The target was a Streptomyces killer toxin-like beta/gamma crystallin domain-containing protein from Streptosporangiaceae, possibly a single domain of it. Its binding site was formed mostly by loops, and the binder was an antibody Fv. All structures and binding effects described here were computed, and none was measured.

Target: MAAAALAVGAGVTVLPAAPAWAANSECTVQNFWTTCSTGNLSAVNGWIEVTTFESYIGNPLCDASEIRWKVVDATNGHVVGRGTGATNRWRISGLTNSYYGRLDNCPRMTIRIHNS

Starting design: VH: DVQLQESGPSLVKPSQTLSLTCSVTGDSITSNLWSWIRKFPGNRLEYMGYVNYSGKSLYNPSLKSRISITRDTSKNQYYLDLNSVTTEDTATYYCANGALQYWGQGTLVTVSA VL: DIVLTQSPATLSVTPGNSVSLSCRASQSVSNDLHWYQQKSHESPRLLIKAASTLMSGIPSRFSGSGSGTDFTLSINSVETEDFGMYFCQQSYGDFMTFGGGTKLEIK

Folding the sequences together gives this model.
């Protein structure tokens, strides 16, 4: 995916879909902003996995334990998974569509979703 | 819609503490960062500091010994306390979220004897 | 401290003409530079975030450009409602700073 657009904070702008060959998609919340959304990723193996982590050591704005994330079905707007804190490849199974990850708080935290 | 409103005294005497309240509606106080900004006569804006998601605060170094920003999650409010004020603290005070996208209407605080 | 220097301090323009406002940072702020409009007796309004991203509801005659230390706000075909103060603001560091402002006034 070309870096044609970055995630926009409040009033979240959906980024262009990740290329069909992409294995993951990520976004990092801009400093002092509260949200970001990844590009869309097809659940080609029937699942989406979620990784969230602190992108900036010593972040004065937020701790990794305060991350709130969700995964949304891009075709219908349904939340198919949500959680808090840092996680590594947390699997959401039974998926057939295209999905994006979203952080709902915490500047300078990253969400990455994976389909392989 | 997120809305912010400042409240507090419009007149404070030198050496006293300036105390302001920001009431937030349309969002939970724990879902954002919350800032105080002031505008001096002559149109100079100064970022004063913020309270973060966990209730910790960071302050402009020029104010660090005099300023306190706190919040009360049960009232959905956050506060500014500025100690030992002088006439140079006369300004319009604004509350805003962390990204400075949503602003209160502002409140003029005059510091005079 | 990251100092933002705005120029010119005052810009007089006839409606219908285009203008550019400058903001120069004392060190790189990447694209963490934002533009605000403030009219008399109003709160600042965010026009452009992250150097070039136009906020929802802001007319397309506004645009922003630049990165690092040199940033520009452009207003194509100024309208009467555009007169007022314009501030740049950086969010690169641990706390924010504002530029000194540019007053846009009718010629």

The site centred on Gln30–Thr34, Asn59–Asp63 and Asn105–Arg108. Target residues carry no prefix, while H: and L: mark the binder's heavy and light chains, each numbered sequentially. Every trial was compared with the parent sequence, the best design up to that point.

## Trial 1

H:Y53S, H:Q101A and L:M96A were evaluated together, and the prediction was unfavorable. In the parent, H:Tyr53 (CDR-H2) lay against Cys62, Asn105 and Pro107, H:Gln101 (CDR-H3) against Trp33, and L:Met96 (CDR-L3) against Phe32. The variant could not be placed reliably. Shortening all three side chains probably removed too much contact surface.

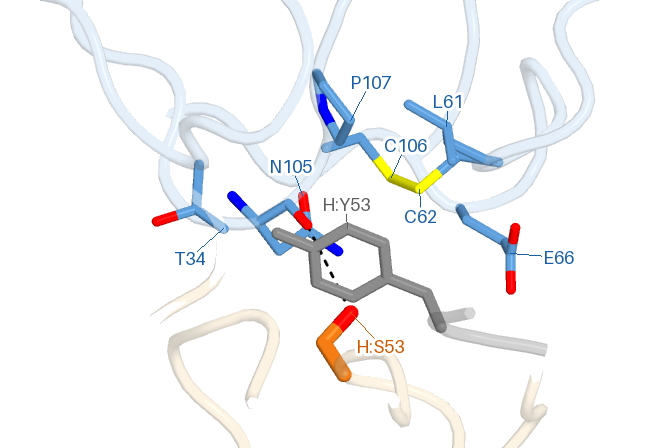
H:Y53S near Cys62, Asn105 and Pro107, with the old side chain gray, the new one orange and target residues blue. These views use one predicted model apiece and draw its polar contacts as dashes; only those that persist from model to model count as bonds in the text.

## Trial 2

L:S91H and L:D94M, both in CDR-L3, were assessed, and the verdict was a predicted loss. L:Ser91 had touched Phe32 and made a backbone hydrogen bond with Asn31, whereas L:Asp94 only grazed Phe32, Tyr56 and Pro60. Histidine may have crowded this spot, but the variant's position was uncertain and neither change was isolated.

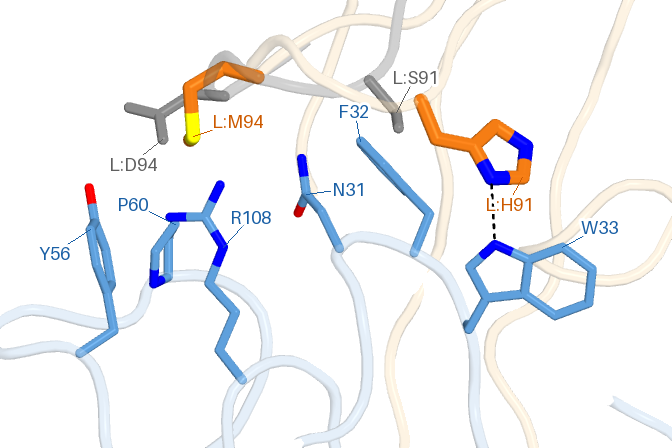
L:S91H and L:D94M with Asn31, Phe32, Tyr56 and Pro60.

## Trial 3

With H:S31K, H:Y50F and H:G98R, the modelled hold on the target was looser. H:Tyr50 (CDR-H2) had rested on Phe32 and Leu61. H:Ser31 (CDR-H1) had marginal contact with Thr34 and Arg68, as did H:Gly98 (CDR-H3) with Phe32. No dependable binding geometry emerged. Long cationic side chains may have been poorly accommodated near Arg68 and Phe32, though the lost tyrosine hydroxyl could also have mattered.

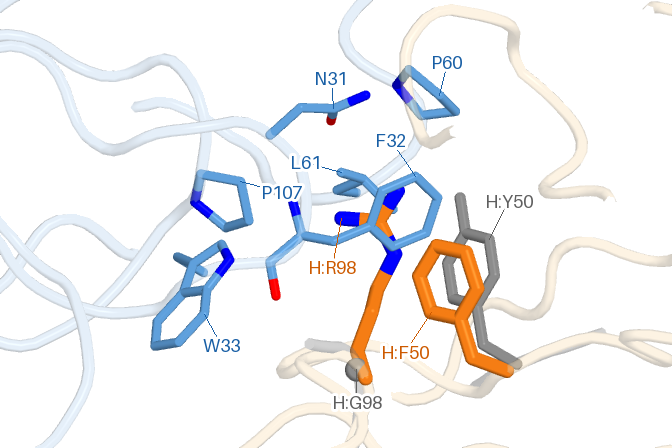
H:Y50F and H:G98R near Phe32 and Leu61, with the variant laid onto the earlier design's pose.

## Trial 4

The H:A99S variant was indistinguishable from the parent sequence in predicted binding and was not retained. Both residues at this CDR-H3 position touched Trp33 and formed a backbone-to-backbone hydrogen bond with Phe32. That bond needs no particular side chain, which may explain why the added hydroxyl made little difference.

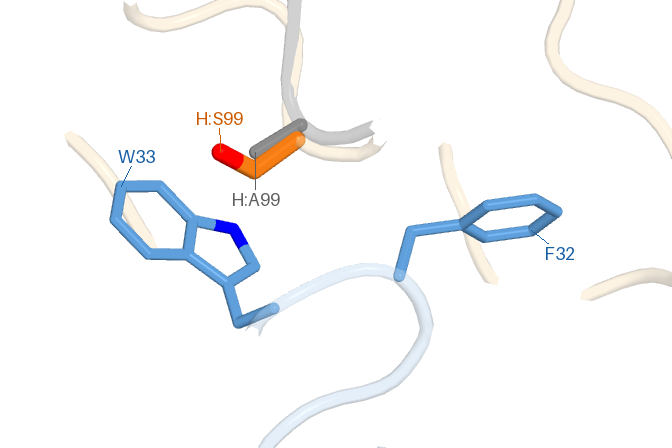
H:A99S beside Phe32 and Trp33.

## Trial 5

Following H:N52I and L:D32G, the complex was predicted to be less stable. H:Asn52 (CDR-H2) had hydrogen-bonded to the Pro60 backbone and contacted Leu61, while L:Asp32 (CDR-L1) had hydrogen-bonded to Gln30. Neither new side chain can form such bonds, a plausible cause, although the variant's contacts were unresolved.

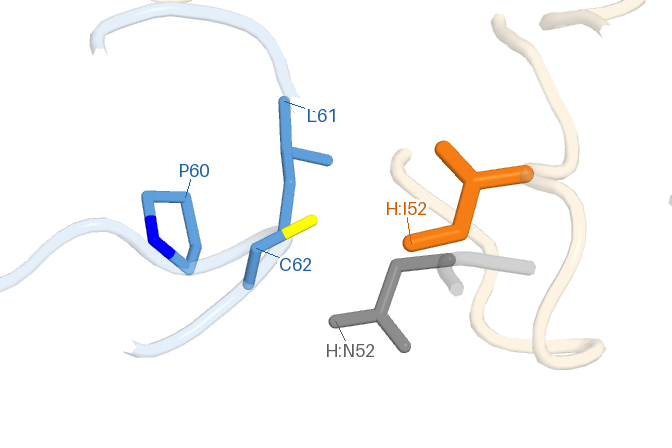
H:N52I next to Pro60, Leu61 and Cys62.

## Trial 6

L:H34Y was evaluated alone, and the prediction was favorable. At this CDR-L1 position, histidine had only brushed Gln30 and Trp33. Tyrosine lay against Trp33 and hydrogen-bonded to it, suggesting that its longer reach let both ring and hydroxyl engage the target. The variant became the parent sequence.

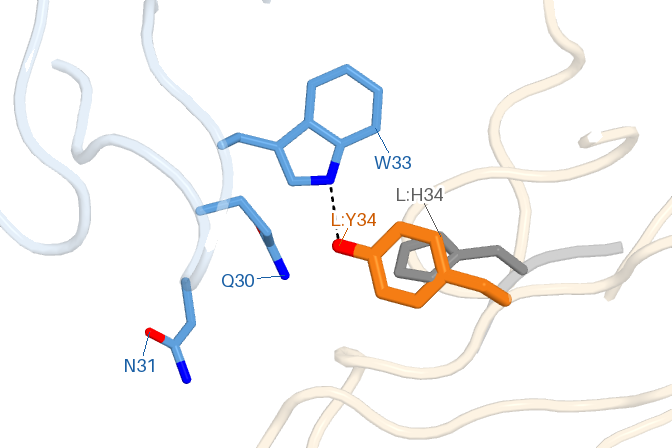
L:H34Y with Gln30, Asn31 and Trp33.

## Trial 7

For H:L33P, H:Y53S and H:Q101E, the computed verdict was a large loss. H:Leu33 (CDR-H1) had contacted Phe32 and Leu61, H:Tyr53 had covered Cys62, Asn105 and Cys106, and H:Gln101 had met Trp33. The variant lacked a trustworthy placement. Proline's backbone constraint, the missing aromatic ring and a new charge beside Trp33 could each have contributed.

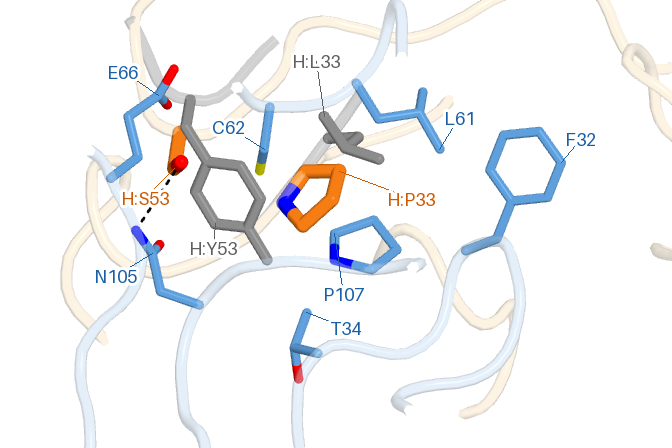
H:Y53S and H:L33P near Phe32, Leu61, Cys62 and Asn105.

## Trial 8

With H:L58N, L:D94Y and L:M96Q, the predicted hold was tighter. L:Tyr94 settled against Pro60, which aspartate had only skimmed. L:Gln96 kept methionine's contact with Phe32, and H:Asn58 (CDR-H2), like the leucine before it, scarcely reached Pro60. L:Ser91 lost its contact with Phe32. Aromatic rings pair well with proline, but the gain could not be assigned to one change. All three were carried forward.

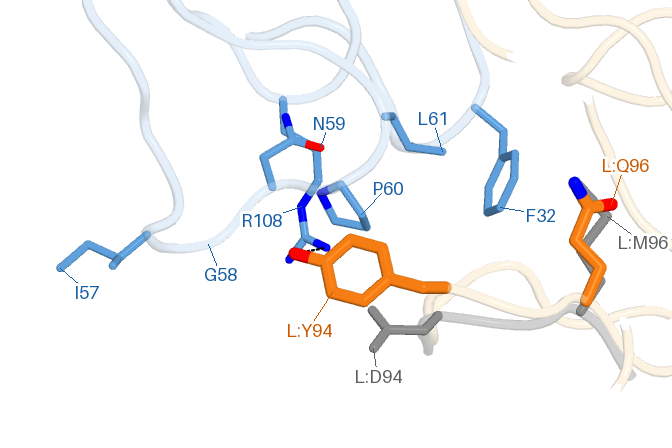
L:D94Y and L:M96Q with Phe32, Pro60, Leu61 and Arg108.

## Trial 9

The variant bearing H:Y53S and L:K49Q was inferior to the parent sequence in modelled binding. H:Tyr53 had spanned Cys62, Asn105, Cys106 and Pro107, with a hydrogen bond to Asn105. Serine gave these up and hydrogen-bonded to Glu66, as did the neighbouring H:Ser54. Framework residue L:Gln49 preserved lysine's contact with Trp33. The new bonds apparently did not make up for what was lost.

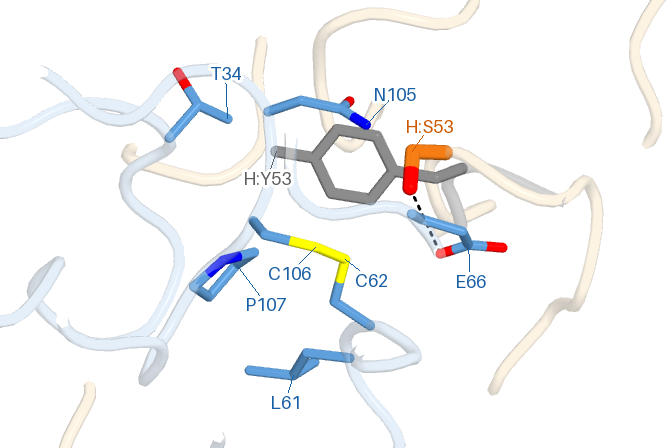
H:Y53S among Cys62, Glu66, Asn105, Cys106 and Pro107.

## Trial 10

Following H:L33G and L:N31I, the computed complex was far less stable. H:Leu33 had bridged Leu61 and Pro107, whereas L:Asn31 (CDR-L1) hardly met Gln30. The variant's arrangement on the target was unclear. Glycine may have left a gap between hydrophobic residues, though an effect of the isoleucine could not be excluded.

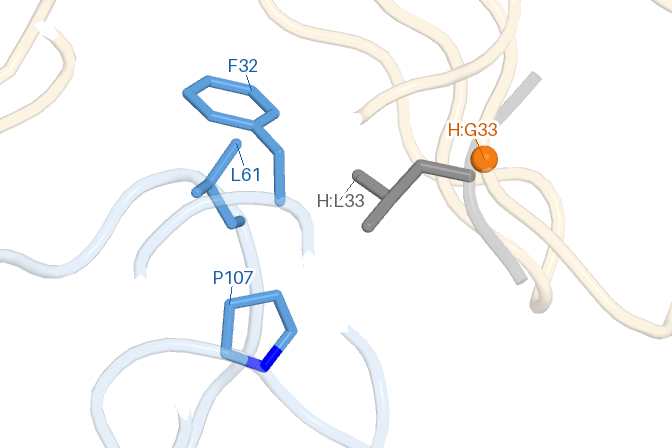
H:L33G with Phe32, Leu61 and Pro107.

## Trial 11

L:K49Q was evaluated alone, and the prediction was neutral, so the parent sequence stood. Glutamine leaned on Trp33 as lysine had, suggesting that the positive charge was dispensable. This pointed to H:Y53S as the likely source of the loss in trial 9.

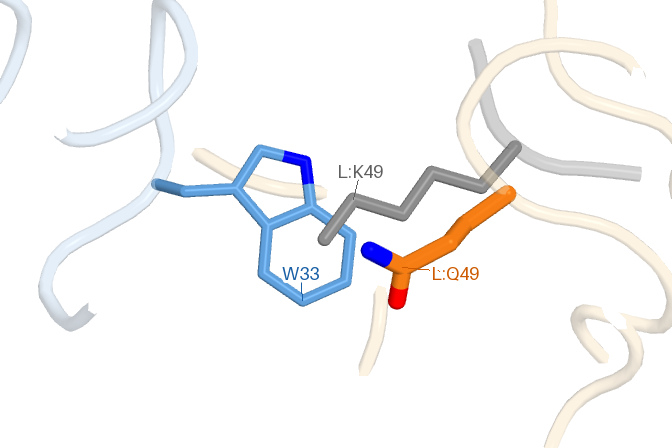
L:K49Q beside Trp33.

## Trial 12

H:Y50K was assessed, and the verdict was a large predicted loss. Tyrosine had sat against Phe32 and Leu61, while the lysine variant found no convincing position. Burying a charge against these nonpolar side chains was probably costly.

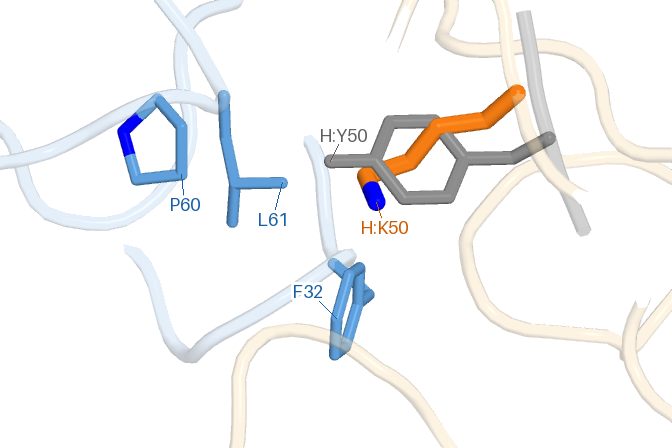
H:Y50K near Phe32, Pro60 and Leu61.

## Trial 13

With H:Y53N, H:G98D and L:Y34G, the expected hold was much looser. The changes removed the H:Tyr53 ring from Cys62 and Asn105–Pro107, along with the L:Tyr34 side chain, which had hydrogen-bonded to Gln30 and Trp33. They also introduced a charge near Phe32. The new contacts could not be established, and any of the three may have been responsible.

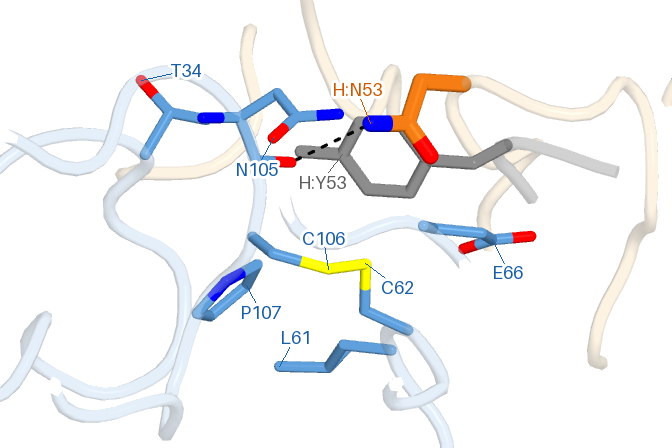
H:Y53N with Cys62, Asn105, Cys106 and Pro107.

## Trial 14

The variant bearing H:Y50M and L:F95T was superior to the parent sequence in predicted binding. H:Met50 kept tyrosine's contact with Leu61 but not with Phe32, which now met framework residue H:Tyr47. H:Asn58 gained a contact with Leu61 as H:Leu33 lost one, and H:Ser54 hydrogen-bonded to Glu66. Neither residue at L:95 (CDR-L3) touched the target consistently. A flexible, uncharged methionine may have let its neighbours repack, but an indirect effect of threonine remained possible. Both changes were kept.

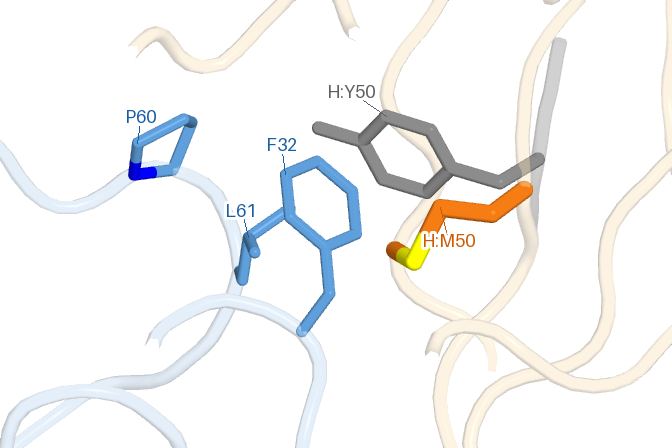
H:Y50M with Phe32, Pro60 and Leu61.

## Trial 15

Following L:S91V, the modelled complex was less stable. Valine retained the backbone hydrogen bond with Asn31 and added a contact with Phe32. However, H:Tyr47 lost Phe32, H:Tyr53 lost Cys106, and L:Asp32 no longer hydrogen-bonded to Gln30. The branched side chain may have shifted the interface, consistent with limited room at this position. The change was discarded.

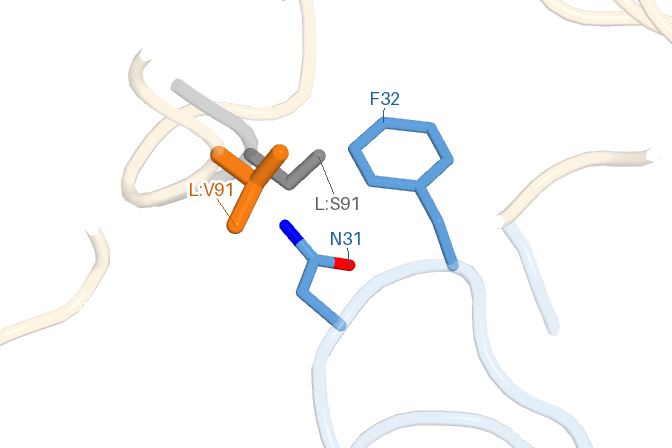
L:S91V beside Asn31 and Phe32.

## Final design

The best design came from trial 14 and carried H:Y50M, H:L58N, L:H34Y, L:D94Y, L:F95T and L:M96Q. It was predicted to bind far better than the starting design, with moderate confidence in the modelled interface.

Final sequence: VH: DVQLQESGPSLVKPSQTLSLTCSVTGDSITSNLWSWIRKFPGNRLEYMGMVNYSGKSNYNPSLKSRISITRDTSKNQYYLDLNSVTTEDTATYYCANGALQYWGQGTLVTVSA VL: DIVLTQSPATLSVTPGNSVSLSCRASQSVSNDLYWYQQKSHESPRLLIKAASTLMSGIPSRFSGSGSGTDFTLSINSVETEDFGMYFCQQSYGYTQTFGGGTKLEIK

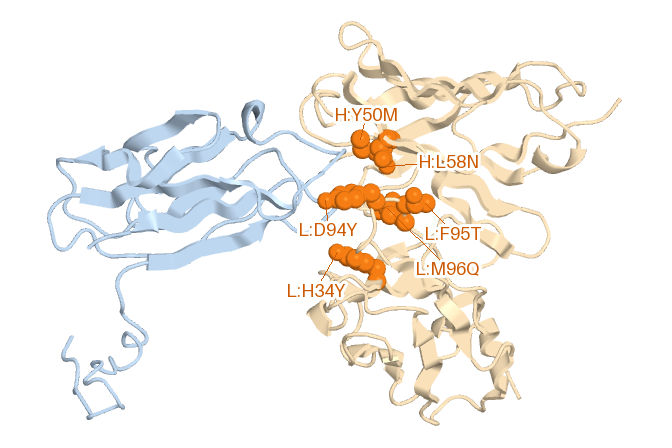
The whole final complex, with the target pale blue, the binder pale orange and side chains that differ from the start as orange spheres.

## What the target wants from a binder

The predictions favored enclosing Phe32 and Trp33. Tyrosine at L:34, the only change shown to help on its own, offered Trp33 both a ring and a hydrogen bond. H:Ala99, H:Gln101, L:Leu46 and L:Lys49 also lined Trp33, with serine tolerated at H:99 and glutamine at L:49. H:Leu33, H:Tyr47 and L:Gln96 surrounded Phe32.

On the other loops, the models favored an uncharged, hydrophobic residue at H:50 against Leu61, and tyrosines at H:53 near Asn105 and Cys106 and at L:94 over Pro60. Polar residues completed the final interface: H:Asn52 hydrogen-bonded to the Leu61 backbone, H:Ser54 to Glu66 and L:Asp32 to Gln30. Salt bridges joined H:Lys56 to Asp63 and L:Asp32 to Arg108, while the backbone of L:91–93 bonded to Asn31.

The predictions argued against lysine at H:50, enlarging L:Ser91 and shrinking H:Tyr53. Proline or glycine at H:33, charged residues at H:98 and removal of the polar groups at H:52 and L:32 also accompanied predicted losses, though only in combination with other changes.